The target is a type II toxin-antitoxin system VapC family toxin from Coriobacteriia.

Target sequence: MIYLDTSTCVGLLRGDISVSPATMHSIAPTELGIPVVVESELLIAATQSRDAERNTQIVRQFLLPFDKVPYDSSCCNLHCRIRLHLESVGAPTGTNIIVIAAMAMRHDATLLTCSPDLYRRIPGLKMVECGNDLEESLRLC

Starting nanobody, numbered sequentially along the chain: QVQLVESGGGLVQAGGSLRLSCAASGSISSALYTGWYRQAPGKQRELVAAILLGGFIKYADSVKGRFTLSRDNAKNTVYLQMNSLKPEDTAVYYCNVFSFGSYWGQGTQVTVSS

Co-folded model of the target and the binder:
């Protein structure tokens, strides 16, 4: 199971990363999930953009077939442990980053991110940095 | 710009089969996703099946085990094999491709009589 964070979704939508036809034949299918907080961040960015109505529609259409993973109380112990650990090592980290990490760890998912430095100080998080080719990145998981 | 043309709809008795095709004017192999939605009269459009990036195929619970989505990249065509059709499968079926924006076909009518 792979979770996409906000940086990966933005990279896909902007064309900074692509889907290669050559790698589709060599990859076993895996489930893709989008943490619901990532959906919120994408909608905020679209609403604040110059062409808000068009970009909001693009984000809603992009998200349609993906499972939106809810944040619930089952993640709260991990959230607490991650935050307290990050405080103990003096690593300032935004709440949404901790939420995404807690959700990925709770469901034993690998996080695919284009911003690995945001998560680097979180112990036990499985993650892969996205490259220019999304299927190649998925294969490395 | 991608143009999408659906075919294969029609009238069929319950328990029957149909195969829908969606021919694309450009490559669909690098699309972020490709699939089918349907809309029954008076209802909202719903996902039927989609091939997601990484090759995972998502099915609506109502069609799982009865419908099979496939893609032929050489022909830029997406297929929906519909088996064990039920009257509640009656709808307009729309092909959808997402690649730097969402593209939709014109729709093809599927009618399942009891």
């Amino acid at each position: 199971m792979i979770y996409l964070d906000t940086s990966t979704c933005v990279g896909l939508l902007r064309g900074d990363i692509s889907v290669s036809p050559a790698t589709m034949h060599s990859i076993a299918p895996t489930e893709l999930g989008i943490p619901v907080v990532v959906e919120s961040e994408l909608l905020i960015a679209a609403t604040q953009s110059r062409d808000a109505e068009r970009n909001t529609q693009i984000v809603r259409q992009f998200l349609l077939p993906f499972d939106k993973v809810p944040y619930d109380s089952s993640c709260c112990n991990l959230h607490c442990r991650i935050r307290l650990h990050l405080e103990s090592v003096g690593a300032p980290t935004g709440t949404n980053i901790i939420v995404i990490a807690a959700m990925a760890m709770r469901h034993d998912a690998t996080l695919l991110t284009c911003s690995p430095d945001l998560y680097r100080r979180i112990p036990g998080l499985k993650m892969v940095e996205c490259g220019n080719d999304l299927e190649e990145s998925l294969r490395l998981c | 710009q991608v143009q999408l043309v659906e075919s294969g709809g029609g009238l069929v008795q319950a328990g029957g089969s149909l195969r829908l095709s969606c021919a694309a004017s450009g490559s669909i192999s690098s699309a972020l996703y490709t699939g089918w939605y349907r809309q029954a009269p008076g209802k909202q459009r719903e996902l039927v099946a989609a091939i997601l990036l990484g090759g995972f195929i998502k099915y609506a619970d109502s069609v799982k085990g009865r419908f099979t989505l496939s893609r032929d990249n050489a022909k830029n065509t997406v297929y929906l094999q519909m088996n064990s059709l039920k009257p509640e499968d009656t709808a307009v079926y729309y092909c959808n491709v997402f690649s730097f924006g969402s593209y939709w076909g014109q729709g093809t009518q599927v009618t399942v009589s009891s």

All structures and outcomes below are computed predictions, untested by experiment.

## Variant 1: F98D

The F98D mutant looks like a large step backward in predicted binding. In the starting design, binder Phe98 in CDR3 rests against target Leu13, Gln61 and Phe62. The variant cannot be placed reliably, probably because a small, charged aspartate suits this largely hydrophobic patch poorly.

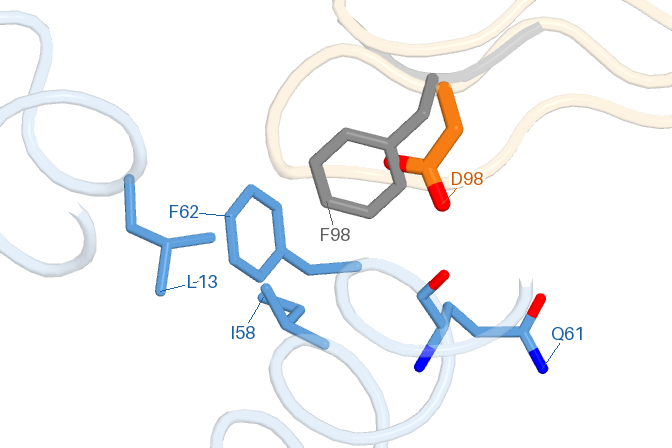
F98D on the earlier pose, with the old side chain gray, the new one orange, and target Leu13, Ile58, Gln61 and Phe62 blue. Dashes in these pictures mark polar contacts in a single prediction; the text goes by what most predictions agree on, which may be fewer bonds.

## Variant 2: L32I/S102D

With L32I/S102D, modelled binding drops sharply. Binder Leu32 in CDR1 contacts target Leu12 and Phe62, while Ser102 in CDR3 hydrogen-bonds to target Gln61. No dependable pose remains, and either the altered branching or the new charge could be responsible.

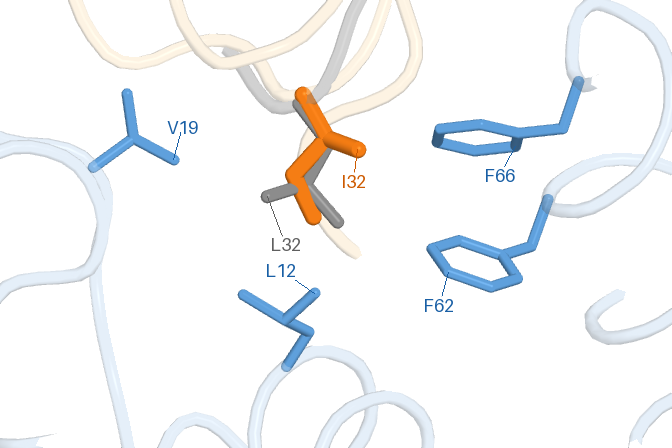
L32I on the earlier pose, with target Leu12, Val19, Phe62 and Phe66.

## Variant 3: L53F/F56Y

L53F/F56Y appears to leave predicted binding about the same. In CDR2, Phe53 keeps the leucine's contacts with target Leu32 and Phe66, trading Leu134 for Leu4, Leu12 and Val19. Binder Tyr56 stays against target Thr30 and Glu31, reaches target Leu32 and hydrogen-bonds to the Thr30 backbone. The added contacts bring no evident gain, and the starting design remains the incumbent.

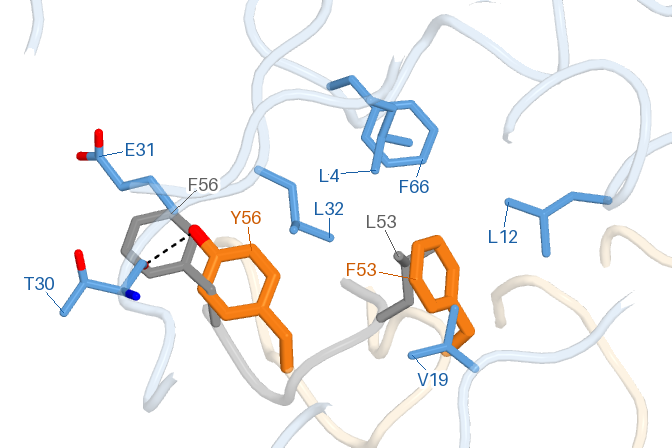
L53F/F56Y with target Leu4, Leu12, Val19, Thr30, Glu31, Leu32 and Phe66.

## Variant 4: S29G/G54S

Swapped into the incumbent, S29G/G54S severely impairs predicted binding. Ser29 in CDR1 touches target Pro21, and Gly54 in CDR2 only grazes the target around Met24 and Thr30. The variant's placement is uncertain, perhaps because CDR1 loosens or position 54 cannot accommodate a side chain.

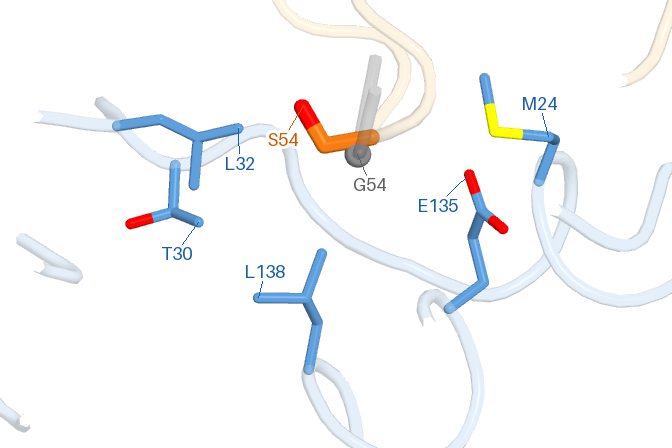
G54S on the earlier pose, with target Met24, Thr30, Leu32, Glu135 and Leu138.

## Variant 5: L53M/F98Y

The L53M/F98Y mutant looks much worse in the prediction. Binder Leu53 lies against target Leu32, Phe66 and Leu134, and binder Phe98 also has mostly nonpolar partners. The more flexible methionine or the added hydroxyl might disturb this packing, but no reliable complex emerges to show how.

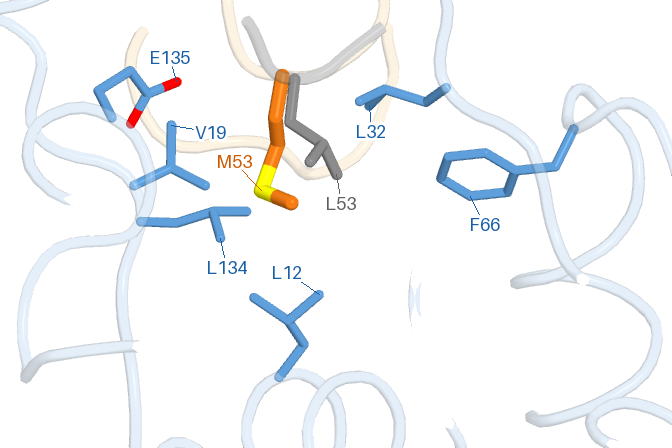
L53M on the earlier pose, with target Leu12, Val19, Leu32, Phe66 and Leu134.

## Variant 6: Y33S/L53Q

With Y33S/L53Q, computed binding falls steeply. Tyr33 in CDR1 hydrogen-bonds to the target Gln61 backbone and leans on Phe62 and Pro65. Serine lacks that reach, while glutamine brings a polar amide to the hydrophobic site of binder Leu53. Either could explain why the variant finds no clear position.

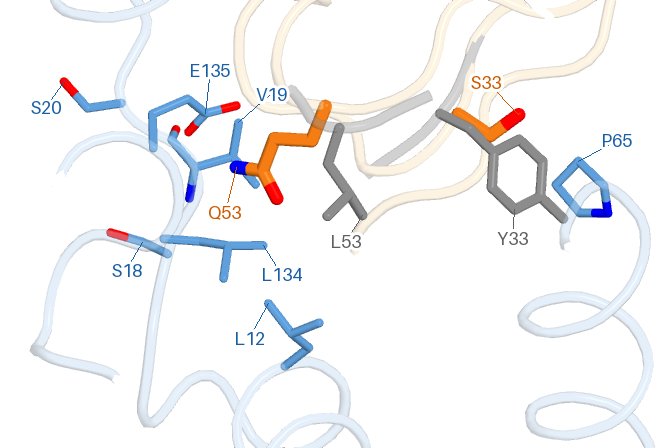
Y33S/L53Q on the earlier pose, with target Leu12, Val19, Pro65 and Leu134.

## Variant 7: Y33F/G54R

Y33F/G54R appears to weaken predicted binding greatly. The edits remove the binder Tyr33 hydroxyl, the likely donor to the target Gln61 backbone, and replace binder Gly54 with a bulky cation. The resulting pose is unreliable, and this pair alone does not separate the two effects.

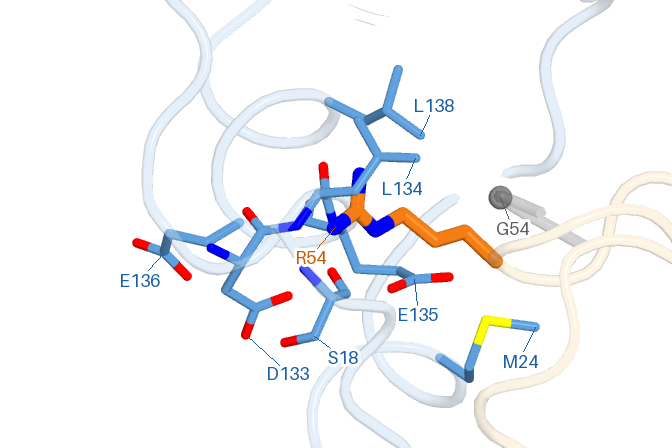
G54R on the earlier pose, with target Ser18, Met24, Asp133, Glu135 and Glu136.

## Variant 8: S30V/F56H

Introduced into the incumbent, S30V/F56H strongly reduces modelled binding. Ser30 in CDR1 merely brushes target Val19, whereas binder Phe56 lies on the target loop at Thr30 and Glu31. No convincing pose results. The smaller, more polar histidine may cover that loop poorly, although the valine could also contribute.

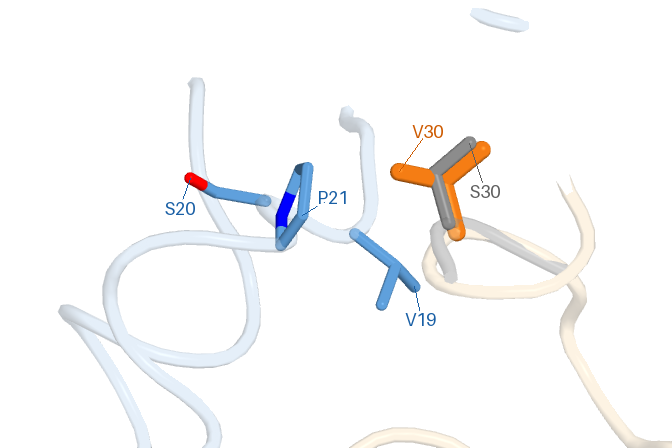
S30V on the earlier pose, with target Val19, Ser20 and Pro21.

## Variant 9: G101E

The G101E mutant looks like a large improvement in predicted binding. Gly101 in CDR3 has no persistent target contact, whereas glutamate forms a salt bridge with Arg54 on a target helix. This charge pair plausibly anchors the loop.

Packing also shifts elsewhere: binder Leu32, Leu52 and Leu53 gain target Val19, Leu32 and Leu12, respectively, while binder Phe56 loses target Glu31. G101E is carried forward in the new incumbent.

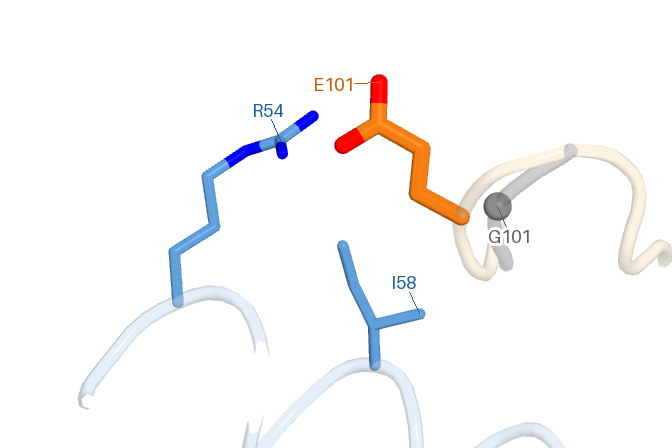
G101E with target Arg54 and Ile58.

## Variant 10: F56M/F98R

With F56M/F98R, predicted binding drops far below the incumbent's. There, binder Phe56 contacts target Ile2, Thr30, Leu32 and Leu138, and binder Phe98 contacts target Leu13, Ile58, Gln61 and Phe62. The variant has no settled pose. A charge in the latter patch is a plausible cause, but both rings are lost together.

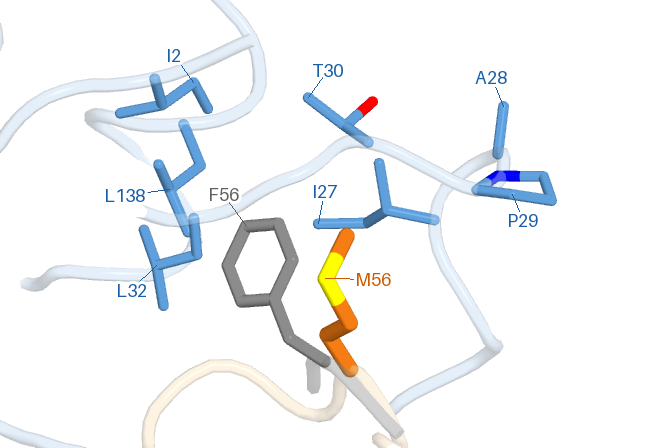
F56M on the earlier pose, with target Ile2, Pro29, Thr30, Leu32 and Leu138.

## Variant 11: A31N/K58H

A31N/K58H appears to impair modelled binding severely. Ala31 in CDR1 scarcely reaches target Val19, but Lys58 in CDR2 forms a salt bridge with target Asp67 and a hydrogen bond to the Pro65 backbone. Histidine, shorter and mostly neutral, probably cannot maintain both. The complex is poorly defined, and a cost from the asparagine remains possible.

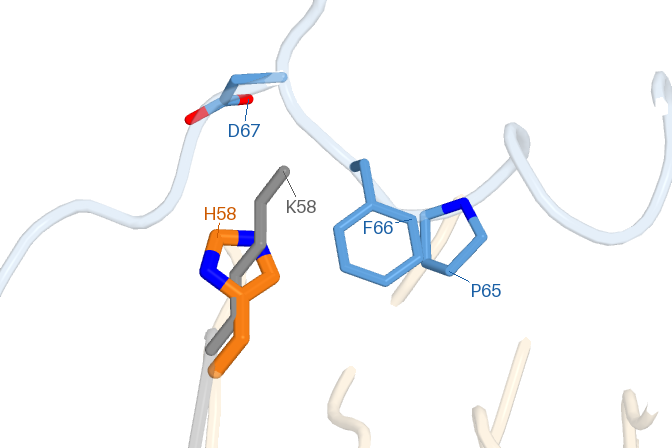
K58H on the earlier pose, with target Pro65, Phe66 and Asp67.

## Variant 12: S102H

Swapped into the incumbent, S102H greatly weakens predicted binding. Binder Ser102 hydrogen-bonds to target Gln61. With histidine, the nanobody sits differently, and the new residue contacts target Arg14 and hydrogen-bonds to its backbone. The ring may fit poorly beside Gln61.

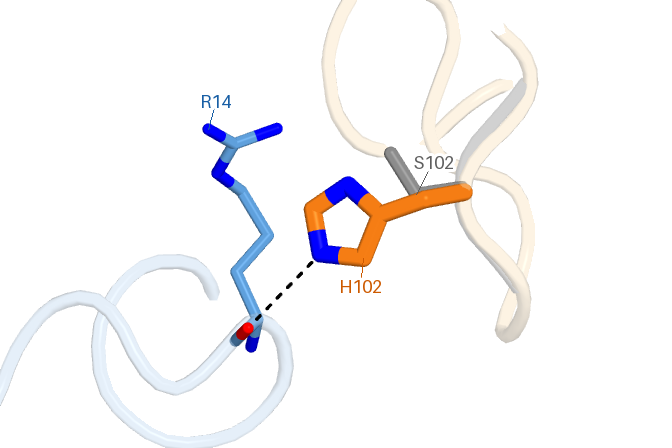
S102H with target Arg14, the old binder overlaid on the new pose.

## Variant 13: Y33L

The Y33L mutant looks like a major setback in computed binding. Leucine keeps binder position 33 hydrophobic, but offers neither a flat ring for target Phe62 and Pro65 nor a hydroxyl for the Gln61 backbone. The lack of a reliable pose suggests that hydrophobicity alone is insufficient here.

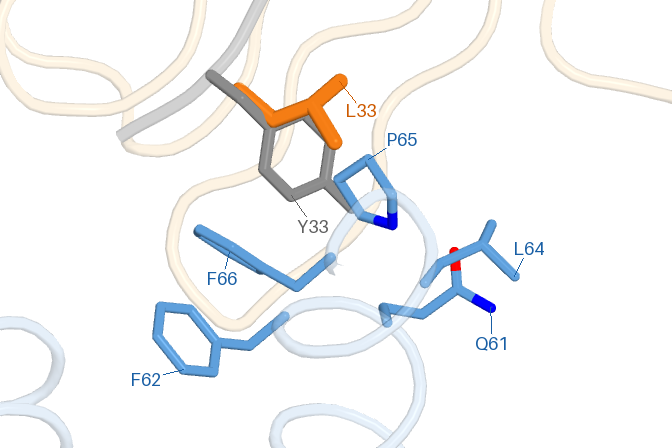
Y33L on the earlier pose, with target Gln61, Phe62, Leu64, Pro65 and Phe66.

## Variant 14: Y33F

With Y33F alone, modelled binding drops sharply. The binder keeps the ring that meets target Phe62 and Pro65 and loses only the hydroxyl, yet it can no longer be placed with confidence. This points to the hydrogen bond with the target Gln61 backbone as an important anchor.

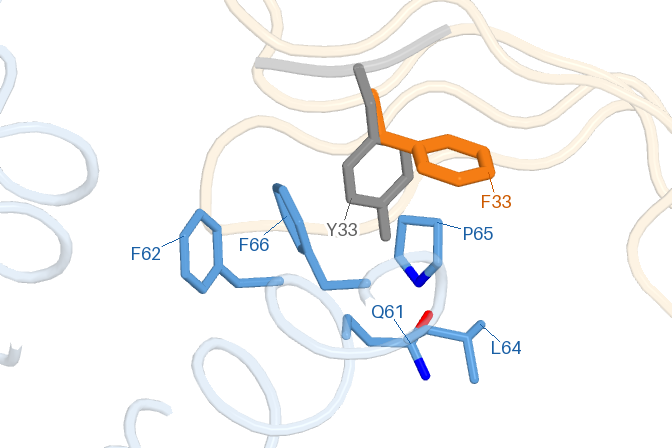
Y33F on the earlier pose, with target Gln61, Phe62, Leu64, Pro65 and Phe66.

## Variant 15: L32V/F100L

L32V/F100L appears to improve predicted binding. Binder Val32 retains target Leu12 and Phe62 and exchanges Val19 for Phe66. In CDR3, Phe100 rests on target Gly15, whereas Leu100 only skims that region. Binder Leu53 also gains target Leu4.

Smaller side chains may let the loops seat better, though neither edit can be credited alone. Both are carried forward.

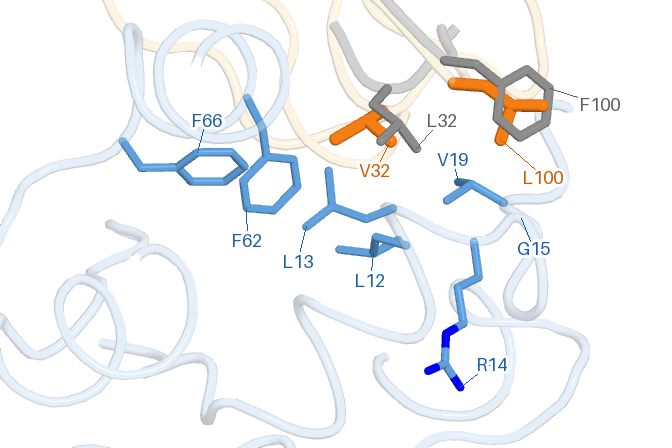
L32V/F100L with target Leu12, Leu13, Arg14, Gly15, Val19, Phe62 and Phe66.

## Variant 16: L53I/S102L

Added to the incumbent, L53I/S102L boosts modelled binding. Binder Ile53 keeps target Leu4, Leu12 and Leu32, trading Phe66 and Leu134 for Val19 and Met24. Binder Leu102 gives up the serine's hydrogen bond but still lies against target Gln61.

Binder Gly54 gains a backbone-to-backbone hydrogen bond with target Val19, and binder Phe56 gains target Pro29 and Glu31. Binder Leu47, Leu52 and Phe56 lose target Pro65, Leu32 and Leu138, respectively. A better-seated CDR2 may explain the improvement, but the edits are not tested separately. Both are carried forward.

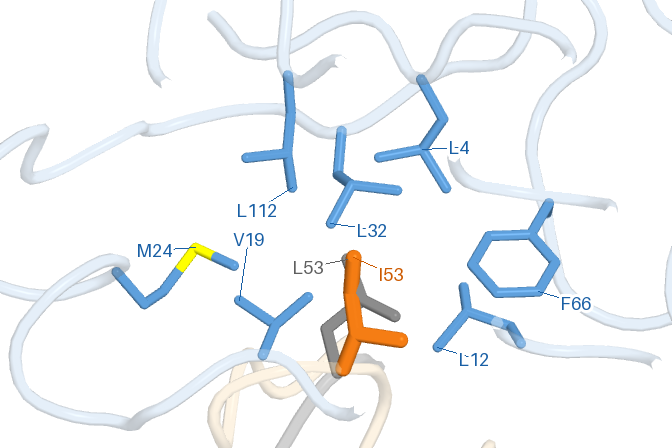
L53I with target Leu4, Leu12, Val19, Met24, Leu32, Phe66 and Leu112.

## Variant 17: Y33R/F98I

The Y33R/F98I mutant looks far weaker in the prediction. The edits remove two binder rings that converge on target Gln61 and Phe62, and the nanobody adopts another pose. There, Arg33 finds no lasting partner and Ile98 only grazes target Arg14, consistent with one or both rings orienting the binder.

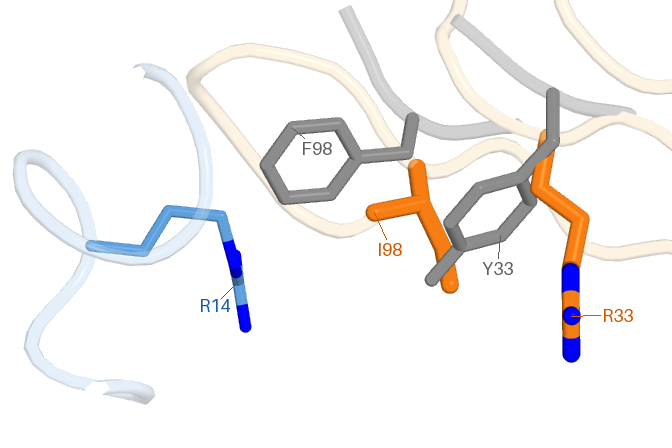
Y33R/F98I with target Arg14, the old binder overlaid on the new pose.

## Variant 18: K58R/F98W

With K58R/F98W, predicted binding falls steeply. Charge and aromaticity are preserved, yet no trustworthy pose emerges. Arginine may not reproduce the lysine's geometry at target Pro65 and Asp67, or tryptophan may be too large for the site between target Leu13, Ile58 and Phe62. The incumbent stands.

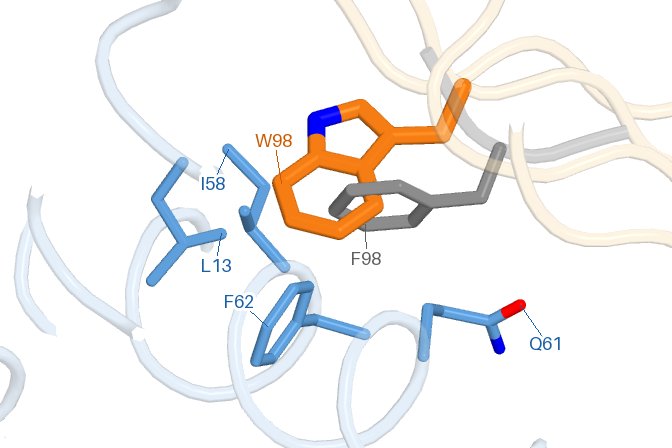
F98W with target Leu13, Ile58, Gln61 and Phe62.

## Final design

The best design is variant 16, which carries L32V/L53I/F100L/G101E/S102L. Its interface is modelled with confidence, and its predicted binding is far better than the starting design's.

Final sequence: QVQLVESGGGLVQAGGSLRLSCAASGSISSAVYTGWYRQAPGKQRELVAAILIGGFIKYADSVKGRFTLSRDNAKNTVYLQMNSLKPEDTAVYYCNVFSLELYWGQGTQVTVSS

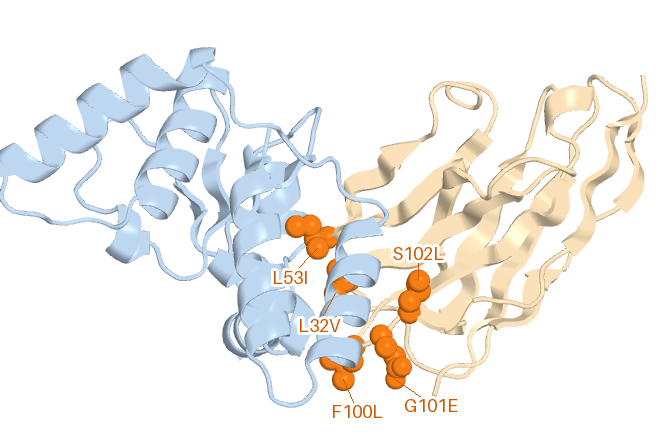
The final complex, with the target pale blue, the binder pale orange and side chains that differ from the start as orange spheres.

## What the target wants from a binder

The predictions favor Tyr33 and Phe98 on the binder, both set against target Gln61 and Phe62, with the tyrosine hydroxyl available to the target backbone. They also favor two salt bridges: binder Glu101 with target Arg54, the only gain traced to a single edit, and binder Lys58 with target Asp67, which is varied only in paired edits.

For the hydrophobic surface around target Leu12, the preferred design uses compact, branched Val32 and Ile53. Its Gly54 backbone pairs with target Val19, and its aromatic Phe56 covers the target loop around Thr30. Leucines at binder positions 100 and 102 accompany gains, though their individual contributions, like those of Val32 and Ile53, are unknown.

The binder edits most clearly to avoid are Y33F, Y33L, F98D and S102H. Every tested combination that replaces binder Gly54, Lys58 or Phe98 also fares much worse in the predictions, so even conservative edits there warrant caution.